Student: The site mixes exposed hydrophobic side chains with charges of both signs, so a binder has to cover the greasy parts without leaving polar groups stranded. How does a nanobody manage that against this nucleotidyltransferase domain-containing protein from Bacteroidota?

The target sequence: MENTLNSLISSLKLLSNNKCYLFGSIIDENRNLKNDIDILILYKNENEPKIIREKLDQILILFPIHIIFLTYEEEDELNFIQRVNAVLI

The starting nanobody, numbered sequentially rather than by an antibody scheme: DVQLVESGGGLVQAGGSLGLSCAASGTISSIHVMGWYRQAPGKQREMVATSLYSGGTVYADSAKGRFTISRDNAKNTVYLQMNSLKPEDTAVYYCNYLQIEGGSGYGDYWGQGTQVTVSS

In silico complex, binder last:
């Protein structure tokens, strides 16, 4: 888990046009390697989710990582970050 | 569409307990967040607790240690057990169901609310 998480965070930090957040059980003090990693990625262009998944492909097959994509406008409407207490990467 | 049916509210004395339930029916997605919000008179609606499809939970600071959210995935039902209730917990409690449809769509559904009143 820790090596996979570090690799994921490093890859996500390279996405200069996207704000990325962790949420769910991974931000719990009692992390478990069986727990999924939950990621929120904010984006603008419709093709970004496919491109981002392709960039992350080798990490995504190693561990159960769930990625939620919202546009910035959708997040403004939903306040998903506040709903799940997501943490900026 | 998703329909939500809330139950379990009522009147209780300070220090008491209540359990809320919320059953979701209709088109249920594999990626969703269910939760409980509350709104006291003259205040904005606030999150109390959420349950993620992946098993994680999030609690507001005011709920930590006193409230427990749980779910029964077979029934698409989420529960809120509220213990050590205080008068400031008095509010209308709303069930929320947010489903995410992959990179382009979402559904945000709300129950009609159930009144919880905590007397001193």
């Amino acid at each position: 888990m820790e090596n996979t998480l570090n690799s994921l965070i490093s890859s996500l930090k390279l996405l200069s046009n996207n704000k990325c957040y962790l949420f769910g059980s991974i931000i719990d003090e009692n992390r478990n390697l069986k727990n999924d990693i939950d990621i929120l990625i904010l984006y603008k262009n419709e093709n970004e989710p496919k491109i981002i998944r392709e960039k992350l492909d080798q990490i995504l097959i190693l561990f159960p990582i769930h990625i939620i994509f919202l546009t910035y406008e959708e997040e403004d409407e939903l306040n998903f970050i506040q709903r799940v207490n997501a943490v900026l990467i | 569409d998703v329909q939500l049916v809330e139950s379990g509210g009522g009147l209780v004395q300070a220090g008491g307990s209540l359990g809320l339930s919320c059953a979701a029916s209709g088109t249920i997605s594999s990626i969703h967040v269910m939760g409980w919000y509350r709104q006291a008179p003259g205040k904005q609606r606030e999150m109390v607790a959420t349950s993620l499809y992946s098993g994680g939970t999030v609690y507001a600071d005011s709920a930590k240690g006193r409230f427990t959210i749980s779910r029964d995935n077979a029934k698409n039902t989420v529960y809120l057990q509220m213990n050590s209730l205080k008068p400031e917990d008095t509010a209308v409690y709303y069930c929320n169901y947010l489903q995410i449809e992959g990179g382009s769509g979402y559904g945000d559904y709300w129950g009609q609310g159930t009144q919880v009143t905590v007397s001193s």

Tutor: All structures and binding effects here are computed predictions, not experimental measurements. At the start, CDR1 touches the target's I68, F80 and V84, CDR2 reaches from F23 and D38 to N85, and CDR3 meets I68 and the helical stretch from E74 to R83. Each mutant is compared with the template, the best design so far.

Student: What happens with I31→Y + V33→G in CDR1 + D108→E in CDR3?

Tutor: That mutant is inferior by the score. In the template, I31 rests on the target's I68, V33 covers F80 and V84, and D108 touches L78 while forming a salt bridge with R83. The mutant has no reliable pose, so its contacts are unknown and no single mutation can be blamed.

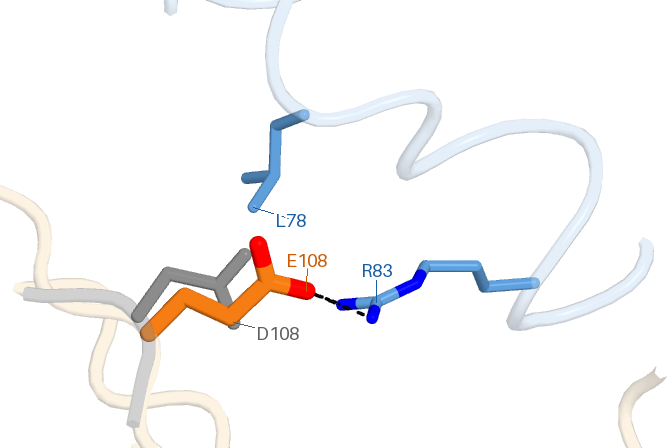
D108→E near the target's L78 and R83, with the old side chain gray, the new one orange and target residues blue. Here and below, any dashes link polar atoms that lie close in one sampled model; some don't hold up in repeat predictions, and the text doesn't count them.

Student: And I31→V + Y53→R + Y106→G, one in each CDR?

Tutor: By the model, it is less likely to bind. The binder's Y53 hydrogen-bonds to the target's D38 and leans on H66, while Y106 lies against E74 and L78 and hydrogen-bonds to E77. Losing both rings may remove too much surface, but the mutant's placement is too uncertain to tell.

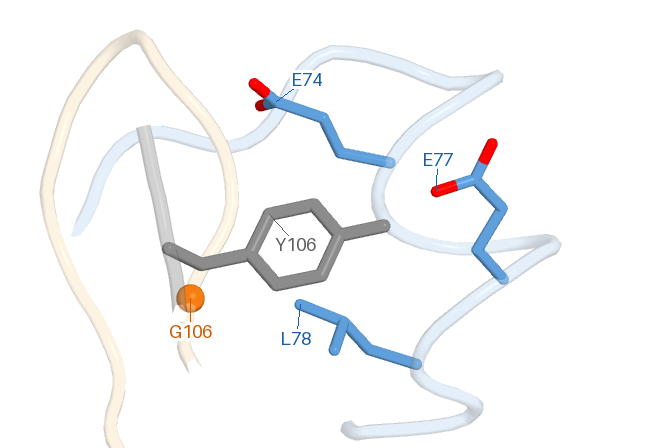
Y106→G beside the target's E74, E77 and L78.

Student: What about I100→L alone, in CDR3?

Tutor: The score is about level, so the template stays. Leucine keeps isoleucine's contact with the target's I68 and adds F80. Meanwhile the binder's V33 leaves F80 and S54 loses its hydrogen bond to D38, so gains and losses may cancel.

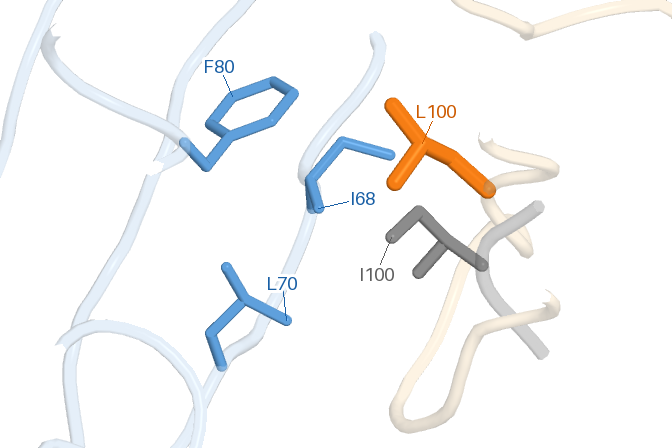
I100→L among the target's I68, L70 and F80.

Student: How does L52→Q in CDR2 + G105→K in CDR3 fare?

Tutor: It is about as likely to bind, by the model, and is not kept. Glutamine still touches the target's V84 but trades F23 for a hydrogen bond to the G24 backbone, and the lysine finds no lasting partner. The binder's T57 gains hydrogen bonds to D28, while L98 and D108 slip off L78.

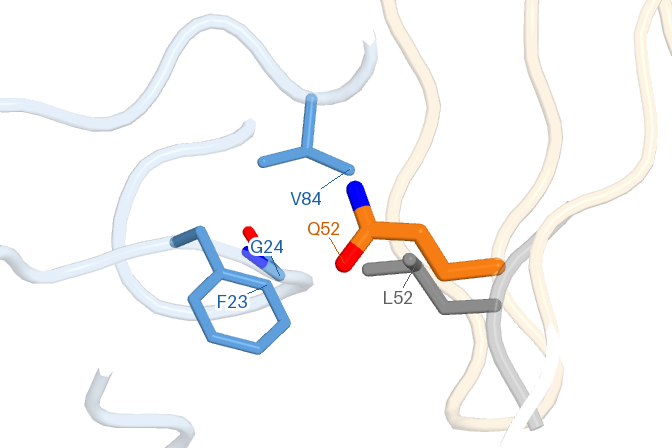
L52→Q with the target's F23, G24 and V84.

Student: Take S54→L in CDR2 + Y106→M in CDR3.

Tutor: The pair is inferior by the score. Neither replacement can supply the original hydrogen bonds, from S54 to the target's D38 and from Y106 to E77. Greasy side chains may suit those acidic surroundings poorly, though there is no trustworthy pose to confirm it.

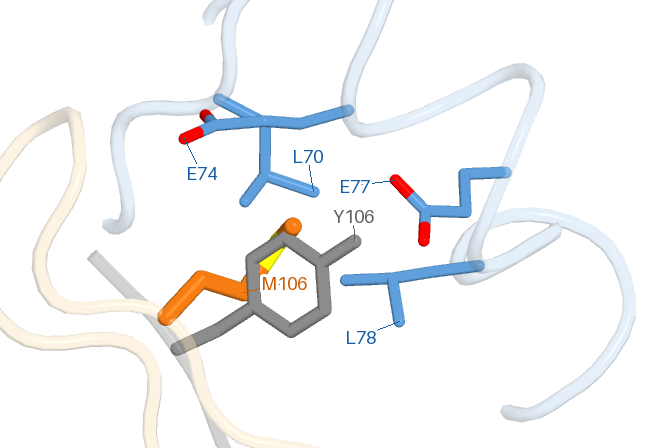
Y106→M near the target's L70, E74, E77 and L78.

Student: What do N96→T + L98→F do in CDR3?

Tutor: They leave the nanobody less likely to bind, by the model. N96 hydrogen-bonds to the target's R83, and L98 nestles among L78, F80 and R83. Threonine might fall short, or phenylalanine might crowd its neighbours, but the complex is too poorly defined to say.

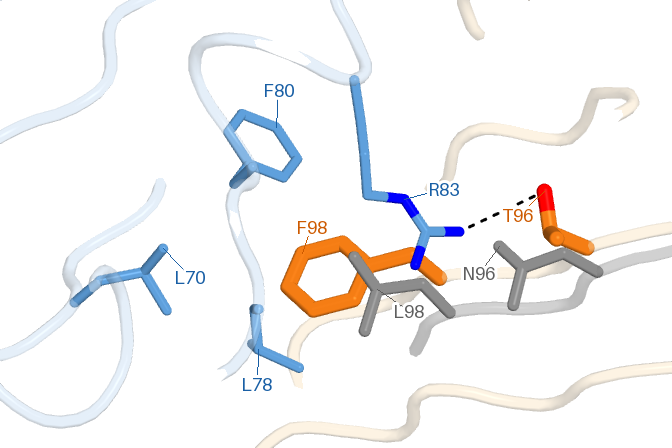
N96→T + L98→F by the target's L78, F80 and R83.

Student: And S54→G + G56→M in CDR2 + Y106→H in CDR3?

Tutor: The score is essentially unchanged, as is the template. Glycine gives up the bond to the target's D38, while methionine spreads over G24, I27 and D28. Histidine keeps E74 and L78, adds L70, and hydrogen-bonds to E74 instead of E77. The binder's V33 loses F80. So neither original hydrogen bond looks indispensable here.

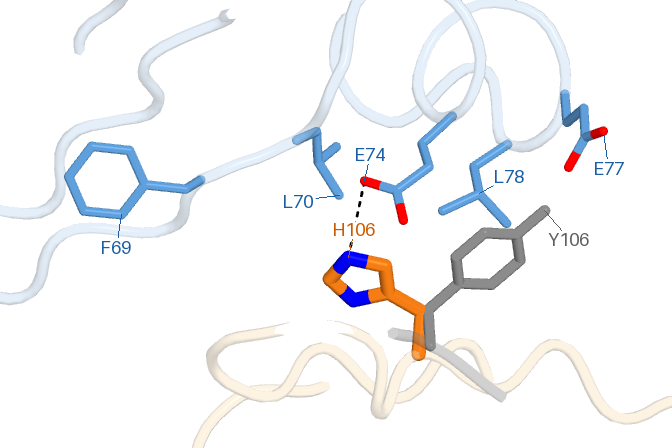
Y106→H with the target's L70, E74, E77 and L78.

Student: What about S54→D by itself?

Tutor: This mutant is superior by the score and becomes the template. Serine's bond to the target's D38 gives way to hydrogen bonds with both the backbone and side chain of S25. Elsewhere, the binder's I31 gains contact with H66, Y53 with D38, and I100 with L70. These gains apparently outweigh the repulsion expected between the new aspartate and nearby D38.

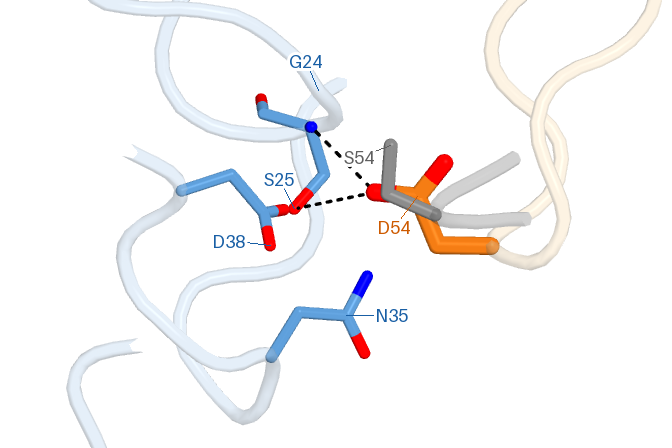
S54→D near the target's G24, S25 and D38, with the old binder laid onto the new pose.

Student: How about N96→D + E101→S, both in CDR3?

Tutor: By the model, the mutant is more likely to bind, and both mutations carry forward. Position 96 turns its hydrogen bond with the target's R83 into a salt bridge, a plausible source of the gain. Position 101 has no steady partner either way, though removing its charge could matter. The binder's T50 now leans on R83 and the G102 backbone bonds to the target's R53, while contacts with I68, G24 and D38 thin out.

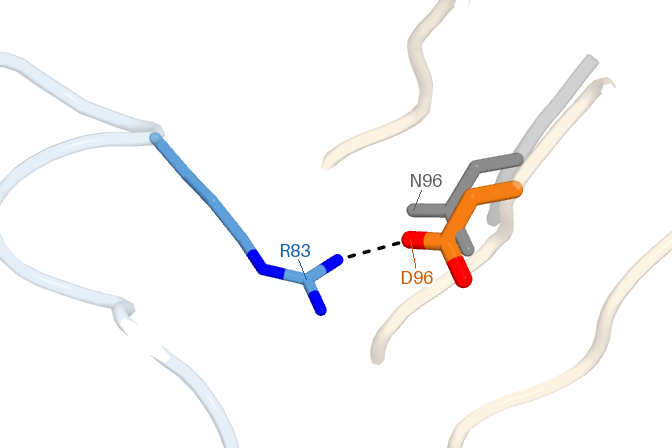
N96→D facing the target's R83.

Student: Staying in CDR3, what of I100→L + G102→D + S104→R?

Tutor: The trio is superior by the score and joins the template. L100 keeps the target's I68 and F80 but lets go of L70. D102 replaces a backbone hydrogen bond to the target's R53 with a salt bridge and also bonds to the I67 backbone. R104 lies against Y43 and P49, where serine had no stable contact. Between them, G103 now pairs backbone to backbone with I67 and F69, as if extending the target's sheet. Since I100→L alone was neutral earlier, the other two probably matter more.

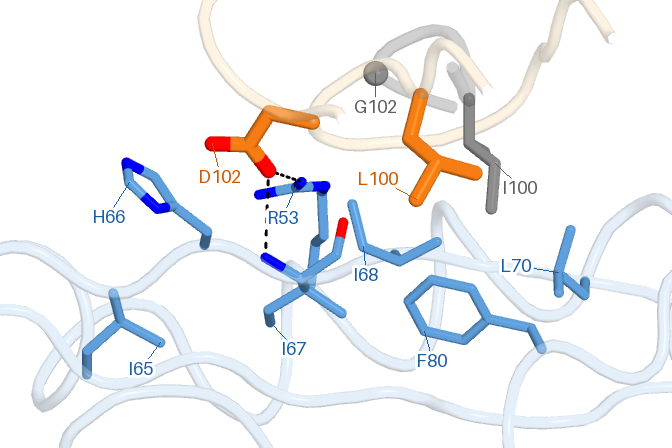
I100→L + G102→D with the target's R53, I67, I68 and F80.

Student: And S101→G + R104→K in that loop?

Tutor: The result is inferior by the score. Lysine keeps the target's P49 and gains a salt bridge with E46, but loses Y43. Position 101 only grazes the target either way, and the binder's D102 loses its bond to the I67 backbone. Arginine's flat tip may suit Y43 better, or glycine may loosen the loop.

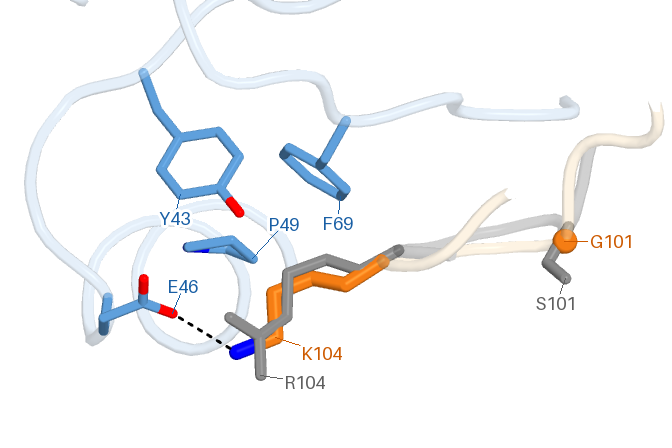
S101→G + R104→K near the target's Y43, E46 and P49.

Student: What happens with G55→W + V58→S in CDR2?

Tutor: Binding becomes less likely, by the model. Tryptophan lies against the target's R31, which glycine only brushed. Serine hydrogen-bonds to N85 but gives up valine's packing against V84 and N85. That lost hydrophobic cover could be the cost, although the bulky ring may contribute.

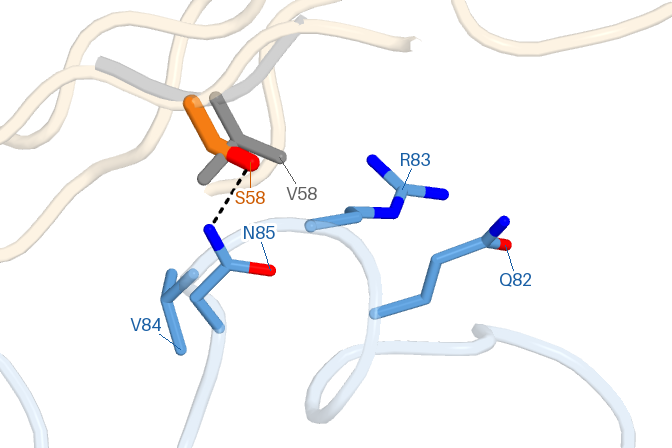
V58→S beside the target's V84 and N85.

Student: How does V33→F in CDR1 + Y53→R in CDR2 turn out?

Tutor: It is far inferior by the score. Phenylalanine keeps the target's F80 and swaps V84 for I68. Arginine forms a salt bridge with D38 and touches H66, replacing tyrosine's hydrogen bonds to both. Despite some gains elsewhere, the binder's I31 loses I68, T50 its packing on R83, and framework M47 its contact with Q82. Larger side chains may be shifting the fit.

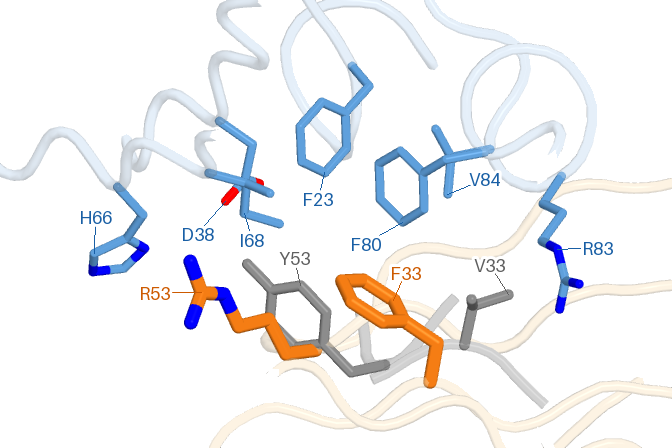
V33→F + Y53→R with the target's D38, H66, I68, F80 and V84.

Student: And G103→V + Y106→F in CDR3?

Tutor: By the model, that mutant is less likely to bind. Phenylalanine preserves tyrosine's contacts with the target's E74 and L78, but position 103 loses its backbone pairing with I67 and F69. The binder's D102 also releases the target's R53 and I67, and R104 leaves Y43. This points toward valine, whose branched side chain may not fit the conformation that glycine adopts.

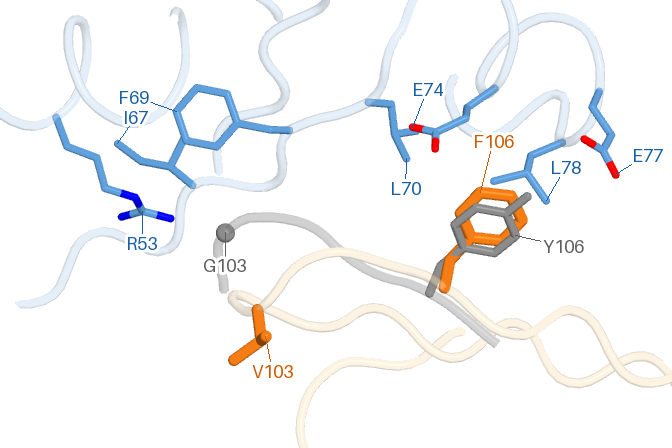
G103→V + Y106→F with the target's I67, F69, E74 and L78.

Student: What about G55→M in CDR2 + R104→N in CDR3?

Tutor: The model makes it much less likely to bind. Methionine finds no steady partner, and the short asparagine only skims the target's Y43 and F69, where arginine lay along Y43 and P49. The binder's D54 gains contact with S25 but loses a salt bridge and a backbone hydrogen bond to the target's R31, and M47 leaves Q82. Either loop could be responsible.

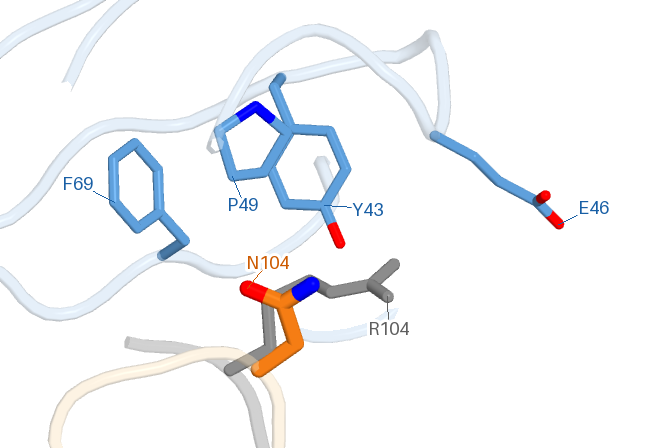
R104→N near the target's Y43, P49 and F69.

Student: Take S29→G in CDR1 + G56→T in CDR2.

Tutor: This pair is superior by the score, and both enter the template. Threonine settles against the target's G24, whereas glycine only grazed its R31. The binder's Y53 regains packing against D38, though V33 loses F80. Position 29 makes no lasting contact before or after, so threonine is the more visible explanation, but an effect on CDR1's shape is possible.

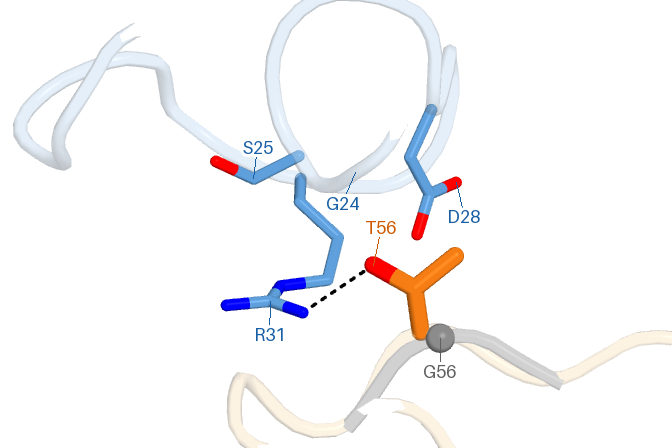
G56→T with the target's G24, S25 and R31.

Student: What do L52→V + Y53→T + D54→E do to CDR2?

Tutor: They make the nanobody far less likely to bind, by the model. Valine keeps the target's F23 and adds V84, but threonine loses tyrosine's hydrogen bonds to D38 and H66. Glutamate holds S25 through its backbone, drops the bond to the target's R31, and sits near another acid, D36. Losing the tyrosine is a likely cause, though it is not isolated.

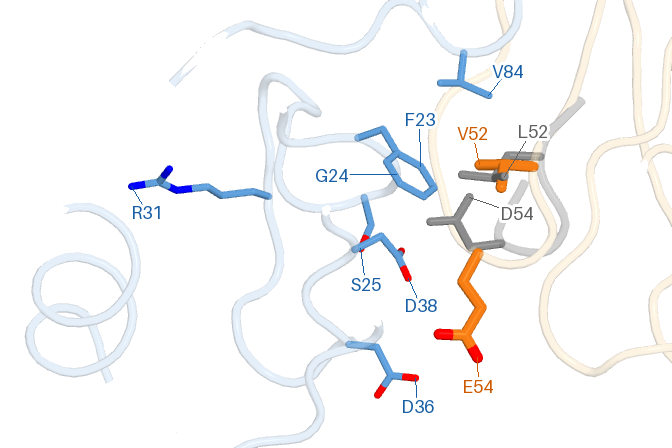
L52→V + D54→E among the target's F23, S25, R31, D36 and V84.

Student: And L98→D alone, in CDR3?

Tutor: By the score it is far inferior. Aspartate forms a salt bridge with the target's R83 but abandons leucine's packing against L78, F80 and R83. The binder's V33 and Y37 pick up contacts nearby, while M47, T50 and V58 lose theirs with Q82, the R83 backbone and N85. A charge beside this hydrophobic patch probably costs more to strip of water than the bridge repays, especially with D96 and D108 already pairing with R83.

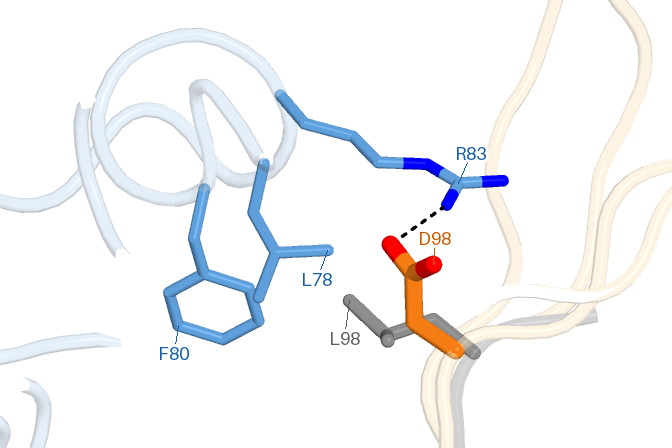
L98→D with the target's L78, F80 and R83.

Student: Which design comes out best overall?

Tutor: The template carrying S29→G + S54→D + G56→T + N96→D + I100→L + E101→S + G102→D + S104→R. It is far superior to the start by the score, and its interface is confidently predicted.

Its sequence: DVQLVESGGGLVQAGGSLGLSCAASGTIGSIHVMGWYRQAPGKQREMVATSLYDGTTVYADSAKGRFTISRDNAKNTVYLQMNSLKPEDTAVYYCDYLQLSDGRGYGDYWGQGTQVTVSS

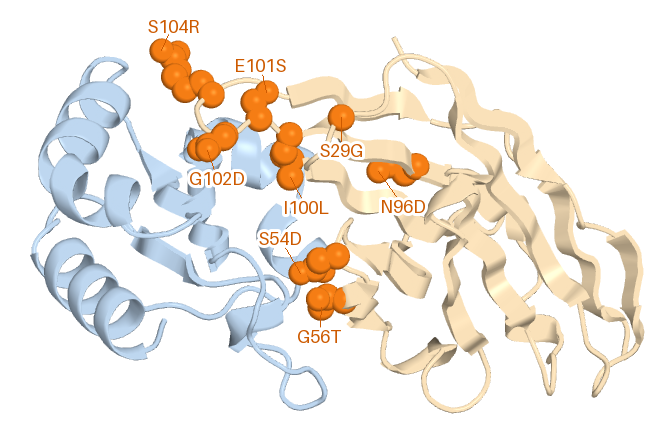
The final complex, with the target pale blue, the binder pale orange and side chains that differ from the start as orange spheres.

Student: So what does this target want from a binder?

Tutor: The predictions favor a hydrophobic centre with well-placed charges around it. Leucine at binder position 98 covers the target's L78 and F80, leucine or isoleucine at 100 covers I68 and F80, and aspartates at 96 and 108 pair with R83. Further along CDR3, they favor an acid at 102 for the target's R53, glycine at 103 for backbone pairing with I67 and F69, arginine at 104 against Y43, and a ring at 106 over E74 and L78.

In CDR2, they favor tyrosine at 53 for the target's D38 and H66, aspartate at 54 for S25, threonine at 56 against G24, and valine at 58 against V84.

They argue against a charge at 98 and, less firmly because those mutations came in groups, against bulk at 33, 55 or 103 and replacing Y53 or R104. Above all, avoid trading good packing for a salt bridge: the new bridges at 96 and 102 accompany predicted gains, but those that displace leucine, tyrosine or arginine contacts accompany predicted losses.